Design review of a minibinder against 1-deoxy-D-xylulose-5-phosphate synthase

The target is 1-deoxy-D-xylulose-5-phosphate synthase, represented by this sequence: MSKYSDKYLISEWRTAPKRAIRDGVGEALVKIGEDERVVVLSADLAGSTRVDKFAETFPDRFFELGVAEQNMAGVAAGVAFTGLIPFMASYAAFSPGRNWEQIRISIALSKANVKIIGSHGGVATGKNGPSHQGTEDIALTRVLPNMTVLTPADATQCQTMIEAAYKLVGPVYIRTARPETPNFTKKYDFDWEN

The starting binder is: QISFQLYSLAVLSPEELKKVADQFVDQLKEVLEKSGDKNSPEVQFAKLLLLAAYFAQRNRGIPLSDELREAIQETFGLSR

Predicted starting complex, target first:
Amino acid sequence: MSKYSDKYLISEWRTAPKRAIRDGVGEALVKIGEDERVVVLSADLAGSTRVDKFAETFPDRFFELGVAEQNMAGVAAGVAFTGLIPFMASYAAFSPGRNWEQIRISIALSKANVKIIGSHGGVATGKNGPSHQGTEDIALTRVLPNMTVLTPADATQCQTMIEAAYKLVGPVYIRTARPETPNFTKKYDFDWEN
Amino acid sequence: QISFQLYSLAVLSPEELKKVADQFVDQLKEVLEKSGDKNSPEVQFAKLLLLAAYFAQRNRGIPLSDELREAIQETFGLSR
């Protein structure tokens, strides 16, 4: 590696275009969705979590289950044990915020090959205020056994990290965010072994 | 309950898994006939069960019944 900044950062980051971290989700899922093992499970938040692009591209492998996040964690684990690679998506306040015990038992302890996308856009107007904000998601997931926790810095890194999570056999939590921020990283292919 | 059905697919005997997979084919047909919305949660869950049973058999090298093979092709466009 000649220079870290040249490989991973754009040269003009101060004027970089702004993108929401969550916008990297759809691009990544469509790419890895060429693998028929990839499925996406949603609990009524497909637009907000940006899994709707996968749903448009691979409608037969997108499942809007209409279930609480507690039930979705168990469903994802069961799906993973058949050899599928489920990505479950909700707000971080709900997953892991409301379903932490189900994630611990069904996903983390069992080493299920489940990818958990927690959107950190939980500060919504109205009744979804501070009580639903997923501010503790990193602490809740880092204490879980076998869990890999990824916190992308921008939309491009989000795409890279979702693609990396797809390659890893085992449970992964990826935090995303709603606000648009400068997109300053370059796309790269992550290699868990190097 | 639903996660329990999915979890069991990985541990069922080959004979039991084949029977359950064929039951999932029948369940999907029934839900499709009764549902006015092919995107309803009931239809989507029935499709997920079918897909999970297919992968459970394929990953364990269990031969697919003709019924399962046809349903997977019709529903997902998957065939081998």

All structures and outcomes here are computed predictions, not measurements, and real binding may differ.

Step 1. Carrying L9->I, the binder is predicted to attach to the target less firmly. Either side chain in this first-helix position rests against target T82, and binder A52 now meets that threonine too. The contacts do not explain the decline, and the starting design remains the baseline.

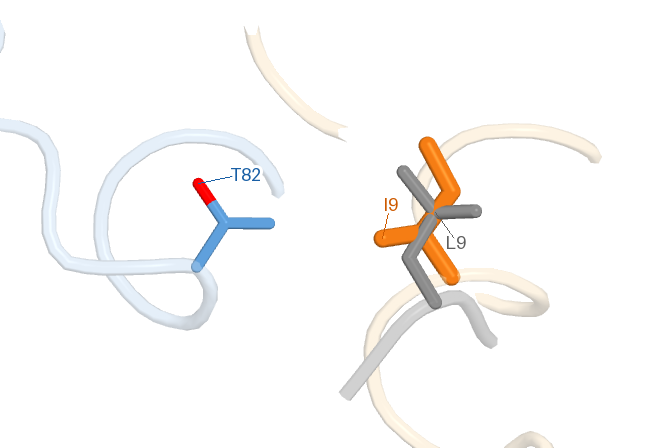
Binder L9->I beside target T82, with the old side chain gray, the new one orange and the target blue. These views use one predicted model apiece and draw its polar contacts as dashes; the text counts only contacts that most of the models share.

Step 2. Once L6->I/A56->Y is introduced, predicted binding becomes far weaker. In the first helix, binder L6 covers target V75, G78 and V79, whereas isoleucine misses V75. Binder position 56, in the third helix, stays against target T82, but binder L9 and A10 lose target T82 and F81, respectively. Either mutation could be unseating the first helix, and neither is kept.

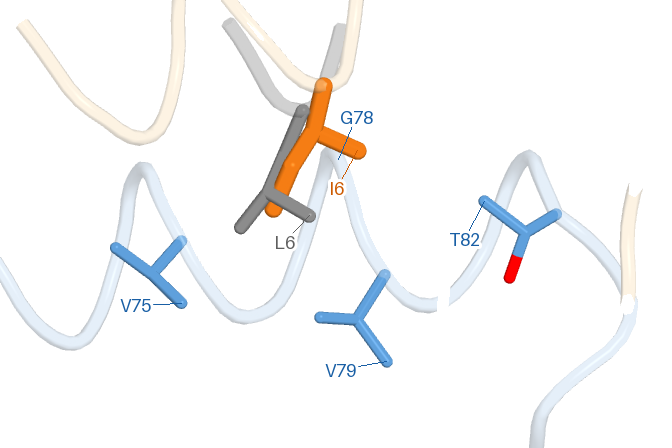
Binder L6->I with target V75, G78, V79 and T82.

Step 3. The prediction for K47->R is enhanced affinity. The lysine, in the binder's third helix, only grazes target F63. Arginine lies against target D60 and F63 and hydrogen bonds to the D60 backbone. Since the charge is unchanged, the gain probably comes from the reach and hydrogen bonding of its flat guanidinium group. This design becomes the baseline.

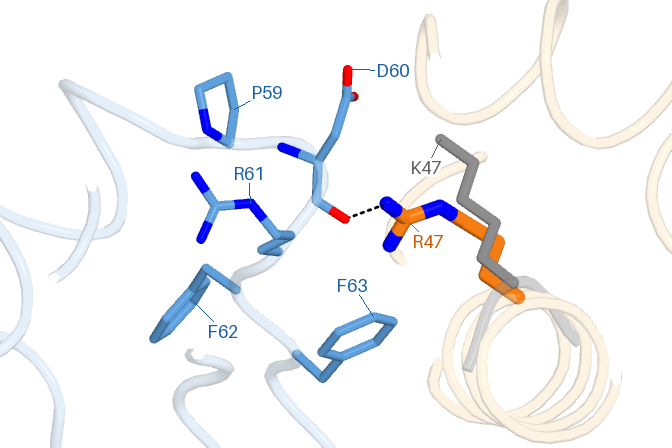
Binder K47->R with the target stretch from P59 to F63.

Step 4. F55->I is worth a look, because it is predicted to impair binding severely. From the third helix, binder F55 spans target E36, R37 and L84. Isoleucine keeps L84 and picks up target T82 but gives up the two loop residues, suggesting that the ring's breadth matters beyond its hydrophobicity. The baseline keeps F55.

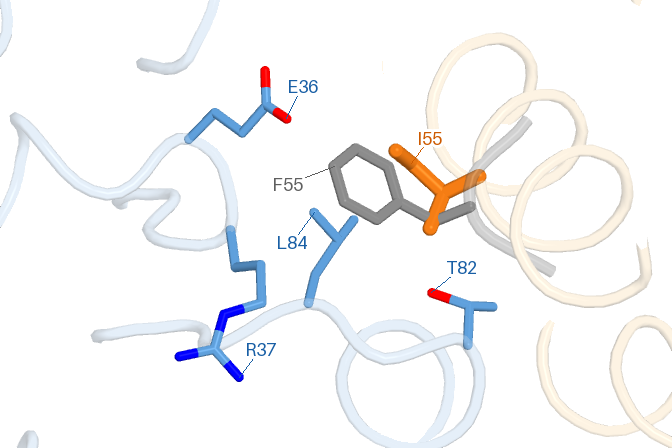
Binder F55->I with target E36, R37, T82 and L84.

Step 5. With A52->L/L78->N, the binder is expected to hold the target much less firmly, and the pair is dropped. The enlarged side chain at third-helix position 52 reaches target V79, while binder L6, F45 and L48 lose target V79, L65 and L41, respectively. Binder loop residue 78 gives up a faint contact with target E36. Crowding at 52 is a plausible cause, though not an isolated one.

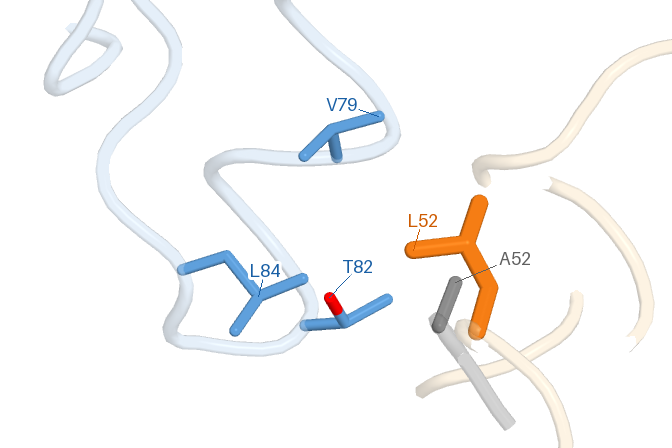
Binder A52->L with target V79, T82 and L84.

Step 6. Once L6->V/A56->P is in place, the design is modelled as a weaker binder. Binder V6 falls short of target V75. Proline still meets target T82, but binder N59 loses its hydrogen bond to that residue's backbone, perhaps because proline distorts the third helix. New contacts from binder F45, L48 and F55 apparently do not compensate, and the baseline stands.

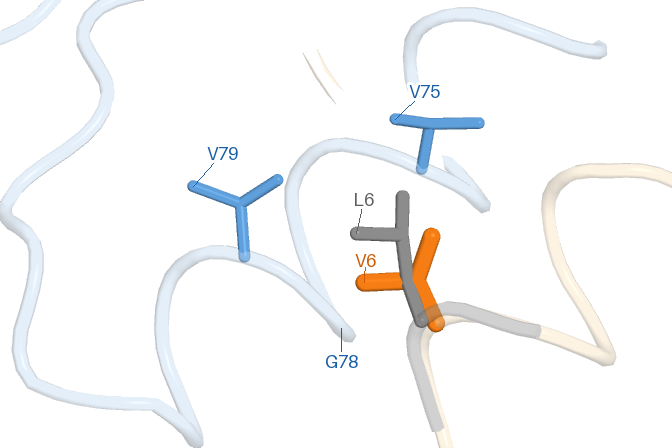
Binder L6->V with target V75, G78 and V79.

Step 7. For A10->S/L48->P, the computed verdict is sharply reduced affinity. Binder L48, in the third helix, sits among target L41, F63 and V79, while proline meets F63 and V75. In the first helix, S10 only brushes target F81, where alanine was well seated, and binder L6 loses target V75 and V79. Despite some new contacts elsewhere, disrupted nonpolar packing probably dominates. Both mutations are discarded.

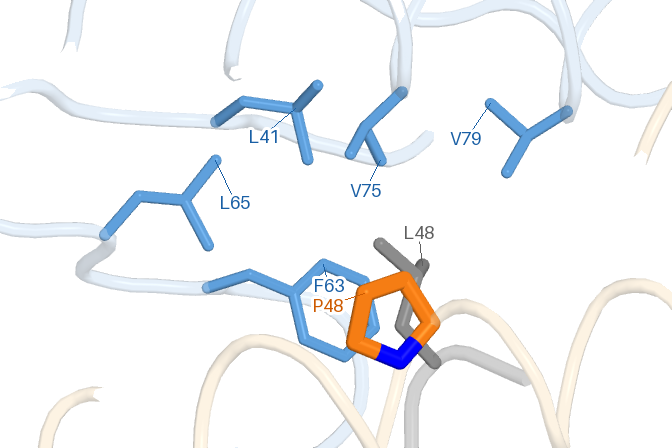
Binder L48->P with target L41, F63, L65, V75 and V79.

Step 8. F76->M deserves a look, because it impairs predicted binding. The ring of binder F76, in the fourth helix, leans on target D60, which methionine hardly reaches. A flexible chain seems a poor substitute for a broad, rigid face against this loop, and F76 stays.

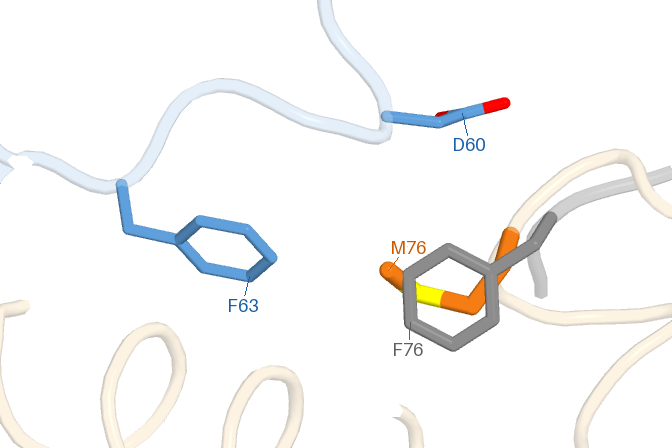
Binder F76->M with target D60 and F63.

Step 9. Carrying L48->V, the binder is predicted to attach far less firmly. Valine retains target F63 but loses L41 and V79. As a lone mutation, this points to a need for leucine's length to fill the hydrophobic patch, although valine's lower helix propensity may also count. The baseline is unchanged.

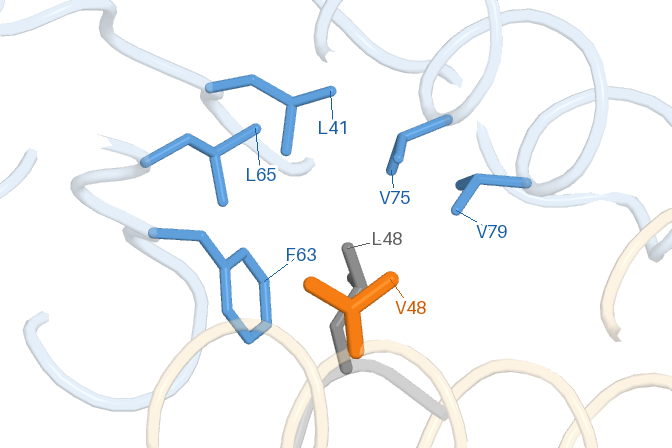
Binder L48->V with target L41, F63, L65, V75 and V79.

Step 10. Once L51->I/A52->Q enters the third helix, modelled binding becomes much weaker. Binder L51 bridges target F63 and L84, but isoleucine holds only F63. Binder Q52 presses against target V79 and T82, the same residues that binder L6 and L9 now lose. A larger residue at 52 again seems to displace its neighbors, though either mutation could be responsible. Neither is retained.

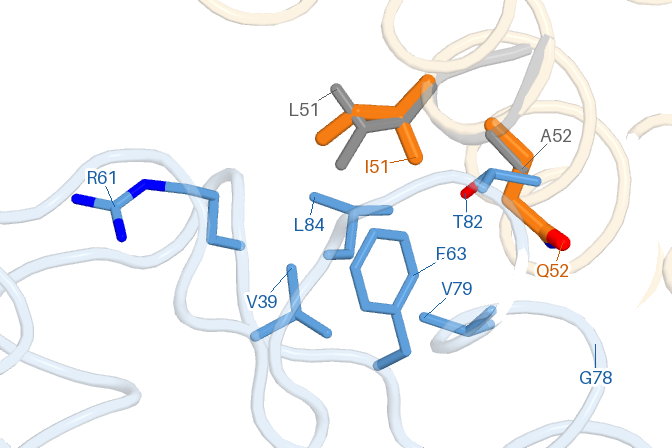
Binder L51->I/A52->Q with target residues including F63, V79, T82 and L84.

Step 11. The prediction for L51->N is a large loss of affinity. Asparagine merely skims target V39, F63 and L84, whereas leucine fits closely against the latter two. A shorter, polar amide presumably cannot replace that hydrophobic packing, so the baseline keeps L51.

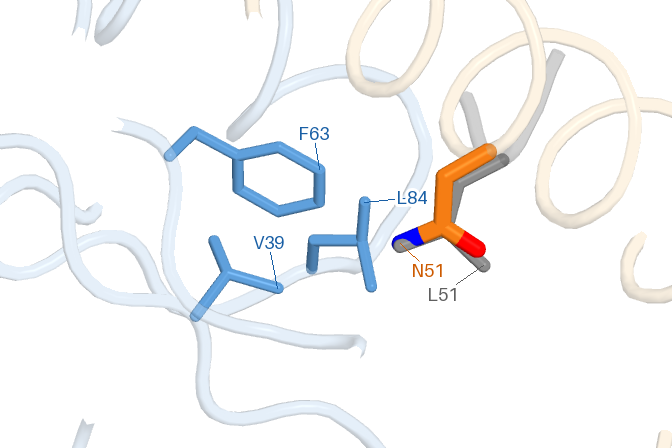
Binder L51->N with target V39, F63 and L84.

Step 12. Y7->H/A52->S merits attention, because it is predicted to improve binding. In the first helix, histidine preserves tyrosine's contacts with target A77, G78 and F81, and trades a hydrogen bond to target S106 for bonds to the backbone of target G74 and G78. Glycines leave a helix backbone accessible, which may suit the compact polar ring. Binder S52, like alanine, touches the target only lightly. The contacts point toward H7, but the mutations are not tested apart, and both join R47 in the baseline.

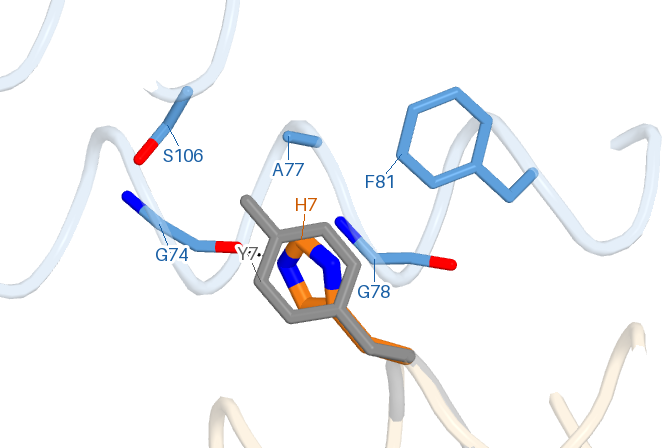
Binder Y7->H with target G74, A77, G78, F81 and S106.

Step 13. With L78->I, the binder is expected to attach about as firmly as the baseline. This loop residue's contact with target E36 becomes marginal, suggesting that its exact fit matters little. The mutation is not carried forward.

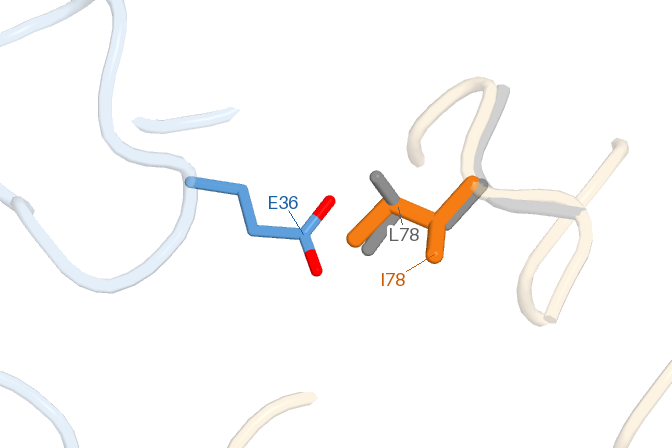
Binder L78->I with target E36.

Step 14. Once S3->A is introduced, predicted binding is neither appreciably tighter nor weaker. Binder S3, in the first helix, hydrogen bonds to the backbone of target G74, while alanine nestles against target G74 and V75. The nonpolar contact may offset the lost bond. The baseline retains S3.

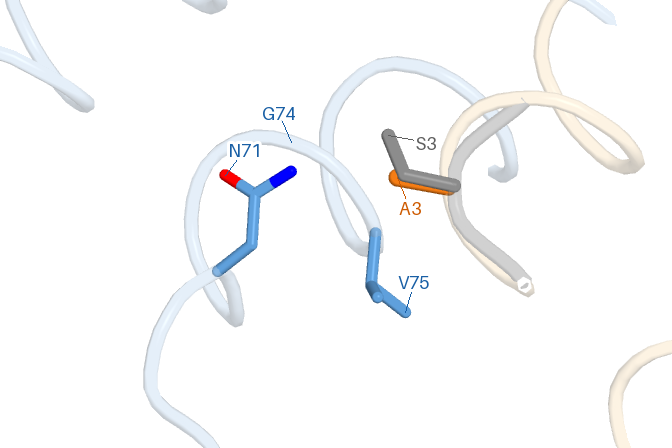
Binder S3->A with target N71, G74 and V75.

Step 15. For N59->K/L78->I, the computed effect is roughly affinity-neutral. The hydrogen bond from third-helix position 59 moves from the backbone of target T82 to that of F81, plausibly an even exchange. Binder I78 stays against target E36 here, and binder F45 loses target V75. The pair is not adopted.

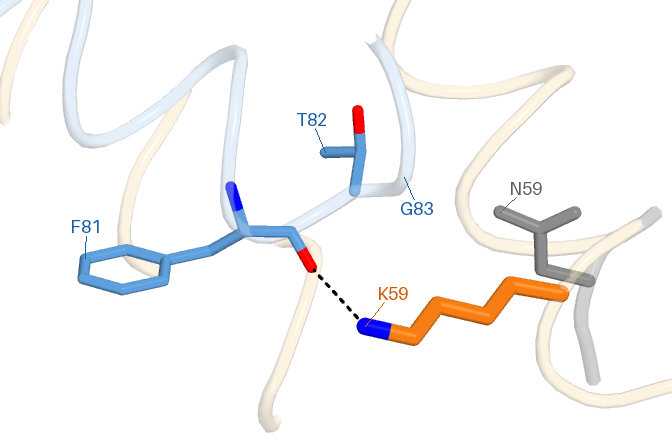
Binder N59->K with target F81, T82 and G83.

Step 16. L48->R is worth noting, because it is expected to impair binding greatly. In the baseline, binder L48 is surrounded by target L41, F63, L65 and V79. The variant cannot be placed reliably on the target, so its contacts are unknown, but burying a charge in that nonpolar patch is likely costly. The leucine stays.

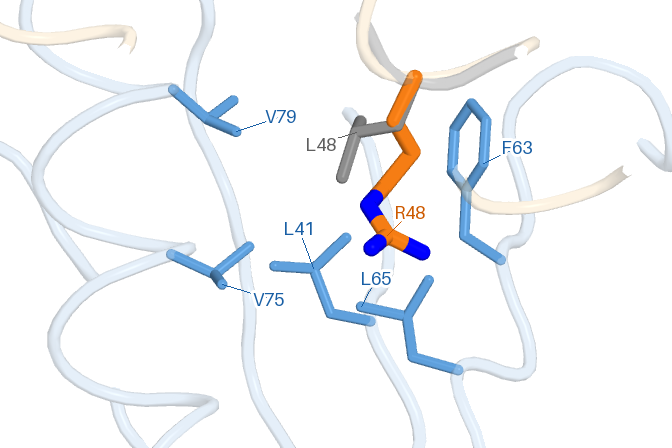
Binder L48->R, laid onto the baseline's pose, with target L41, F63, L65, V75 and V79.

Step 17. Carrying N39->R/P41->Q, the binder is predicted to hold on with about equal firmness. Binder loop position 39 makes no lasting target contact in either form. In the third helix, P41 grazes target E64 and L65, while glutamine lies against L65 and hydrogen bonds to its backbone. Binder F45 loses target V75, possibly cancelling the gain, and the baseline stands.

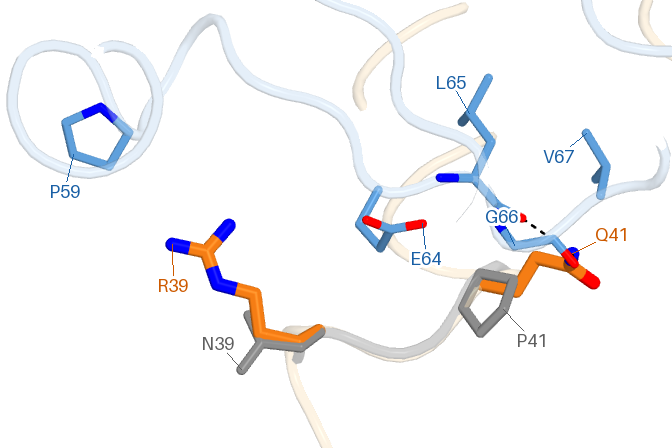
Binder N39->R/P41->Q with target P59, E64, L65, G66 and V67.

Step 18. Once P41->Q is introduced alone, modelled binding is essentially unchanged. Glutamine again contacts target L65 and bonds to its backbone, but binder L48 loses its own contact with L65. An added hydrogen bond may bring little when it replaces bonds to water or costs packing nearby. The mutation is left out.

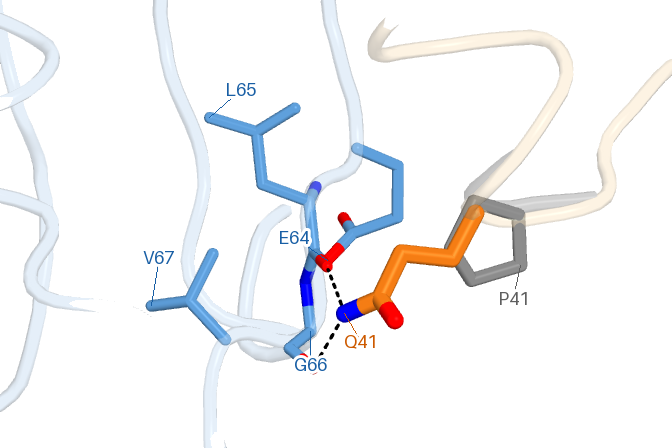
Binder P41->Q with target E64, L65, G66 and V67.

The best design overall carries Y7->H/K47->R/A52->S and is predicted to bind far better than the start, with a confidently modelled interface. Its sequence is: QISFQLHSLAVLSPEELKKVADQFVDQLKEVLEKSGDKNSPEVQFARLLLLSAYFAQRNRGIPLSDELREAIQETFGLSR

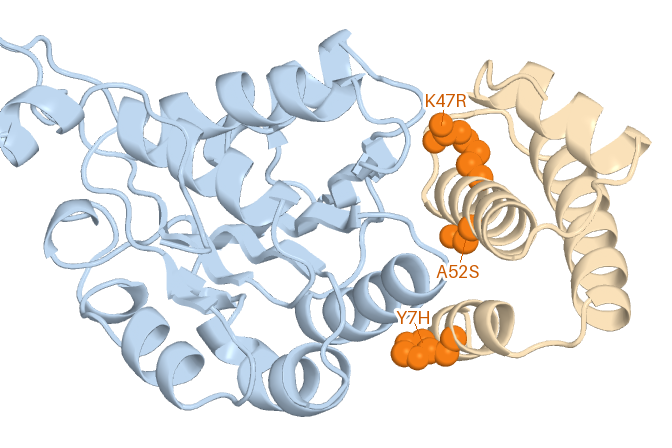
The whole final complex, with the target pale blue, the binder pale orange and the side chains that differ from the start as orange spheres.

The predictions favor a closely fitted hydrophobic center on the binder's third helix: leucine at 48 for target L41, F63, L65 and V79, leucine at 51 for target F63 and L84, and phenylalanine at 55 for target E36, R37 and L84. Single mutations at each cause large predicted losses. Binder L9 against target T82 and binder F76 against target D60 are also preferred. Binder L6 looks worth preserving, although it is only changed in pairs.

Around that center, the predictions favor polar side chains that both pack and reach the target backbone: arginine at 47 for target D60, and histidine at 7 for target G74 and G78, the latter tested together with serine at 52. Binder positions 3, 39, 41 and 59 tolerate the substitutions tried, as 78 tolerates isoleucine, without a clear gain. The predictions argue against shortening the central leucines, making them polar or charged, or removing the rings at 55 and 76. On the less certain evidence of paired mutations, they also disfavor bulky residues at 52 and 56 and new prolines in the third helix.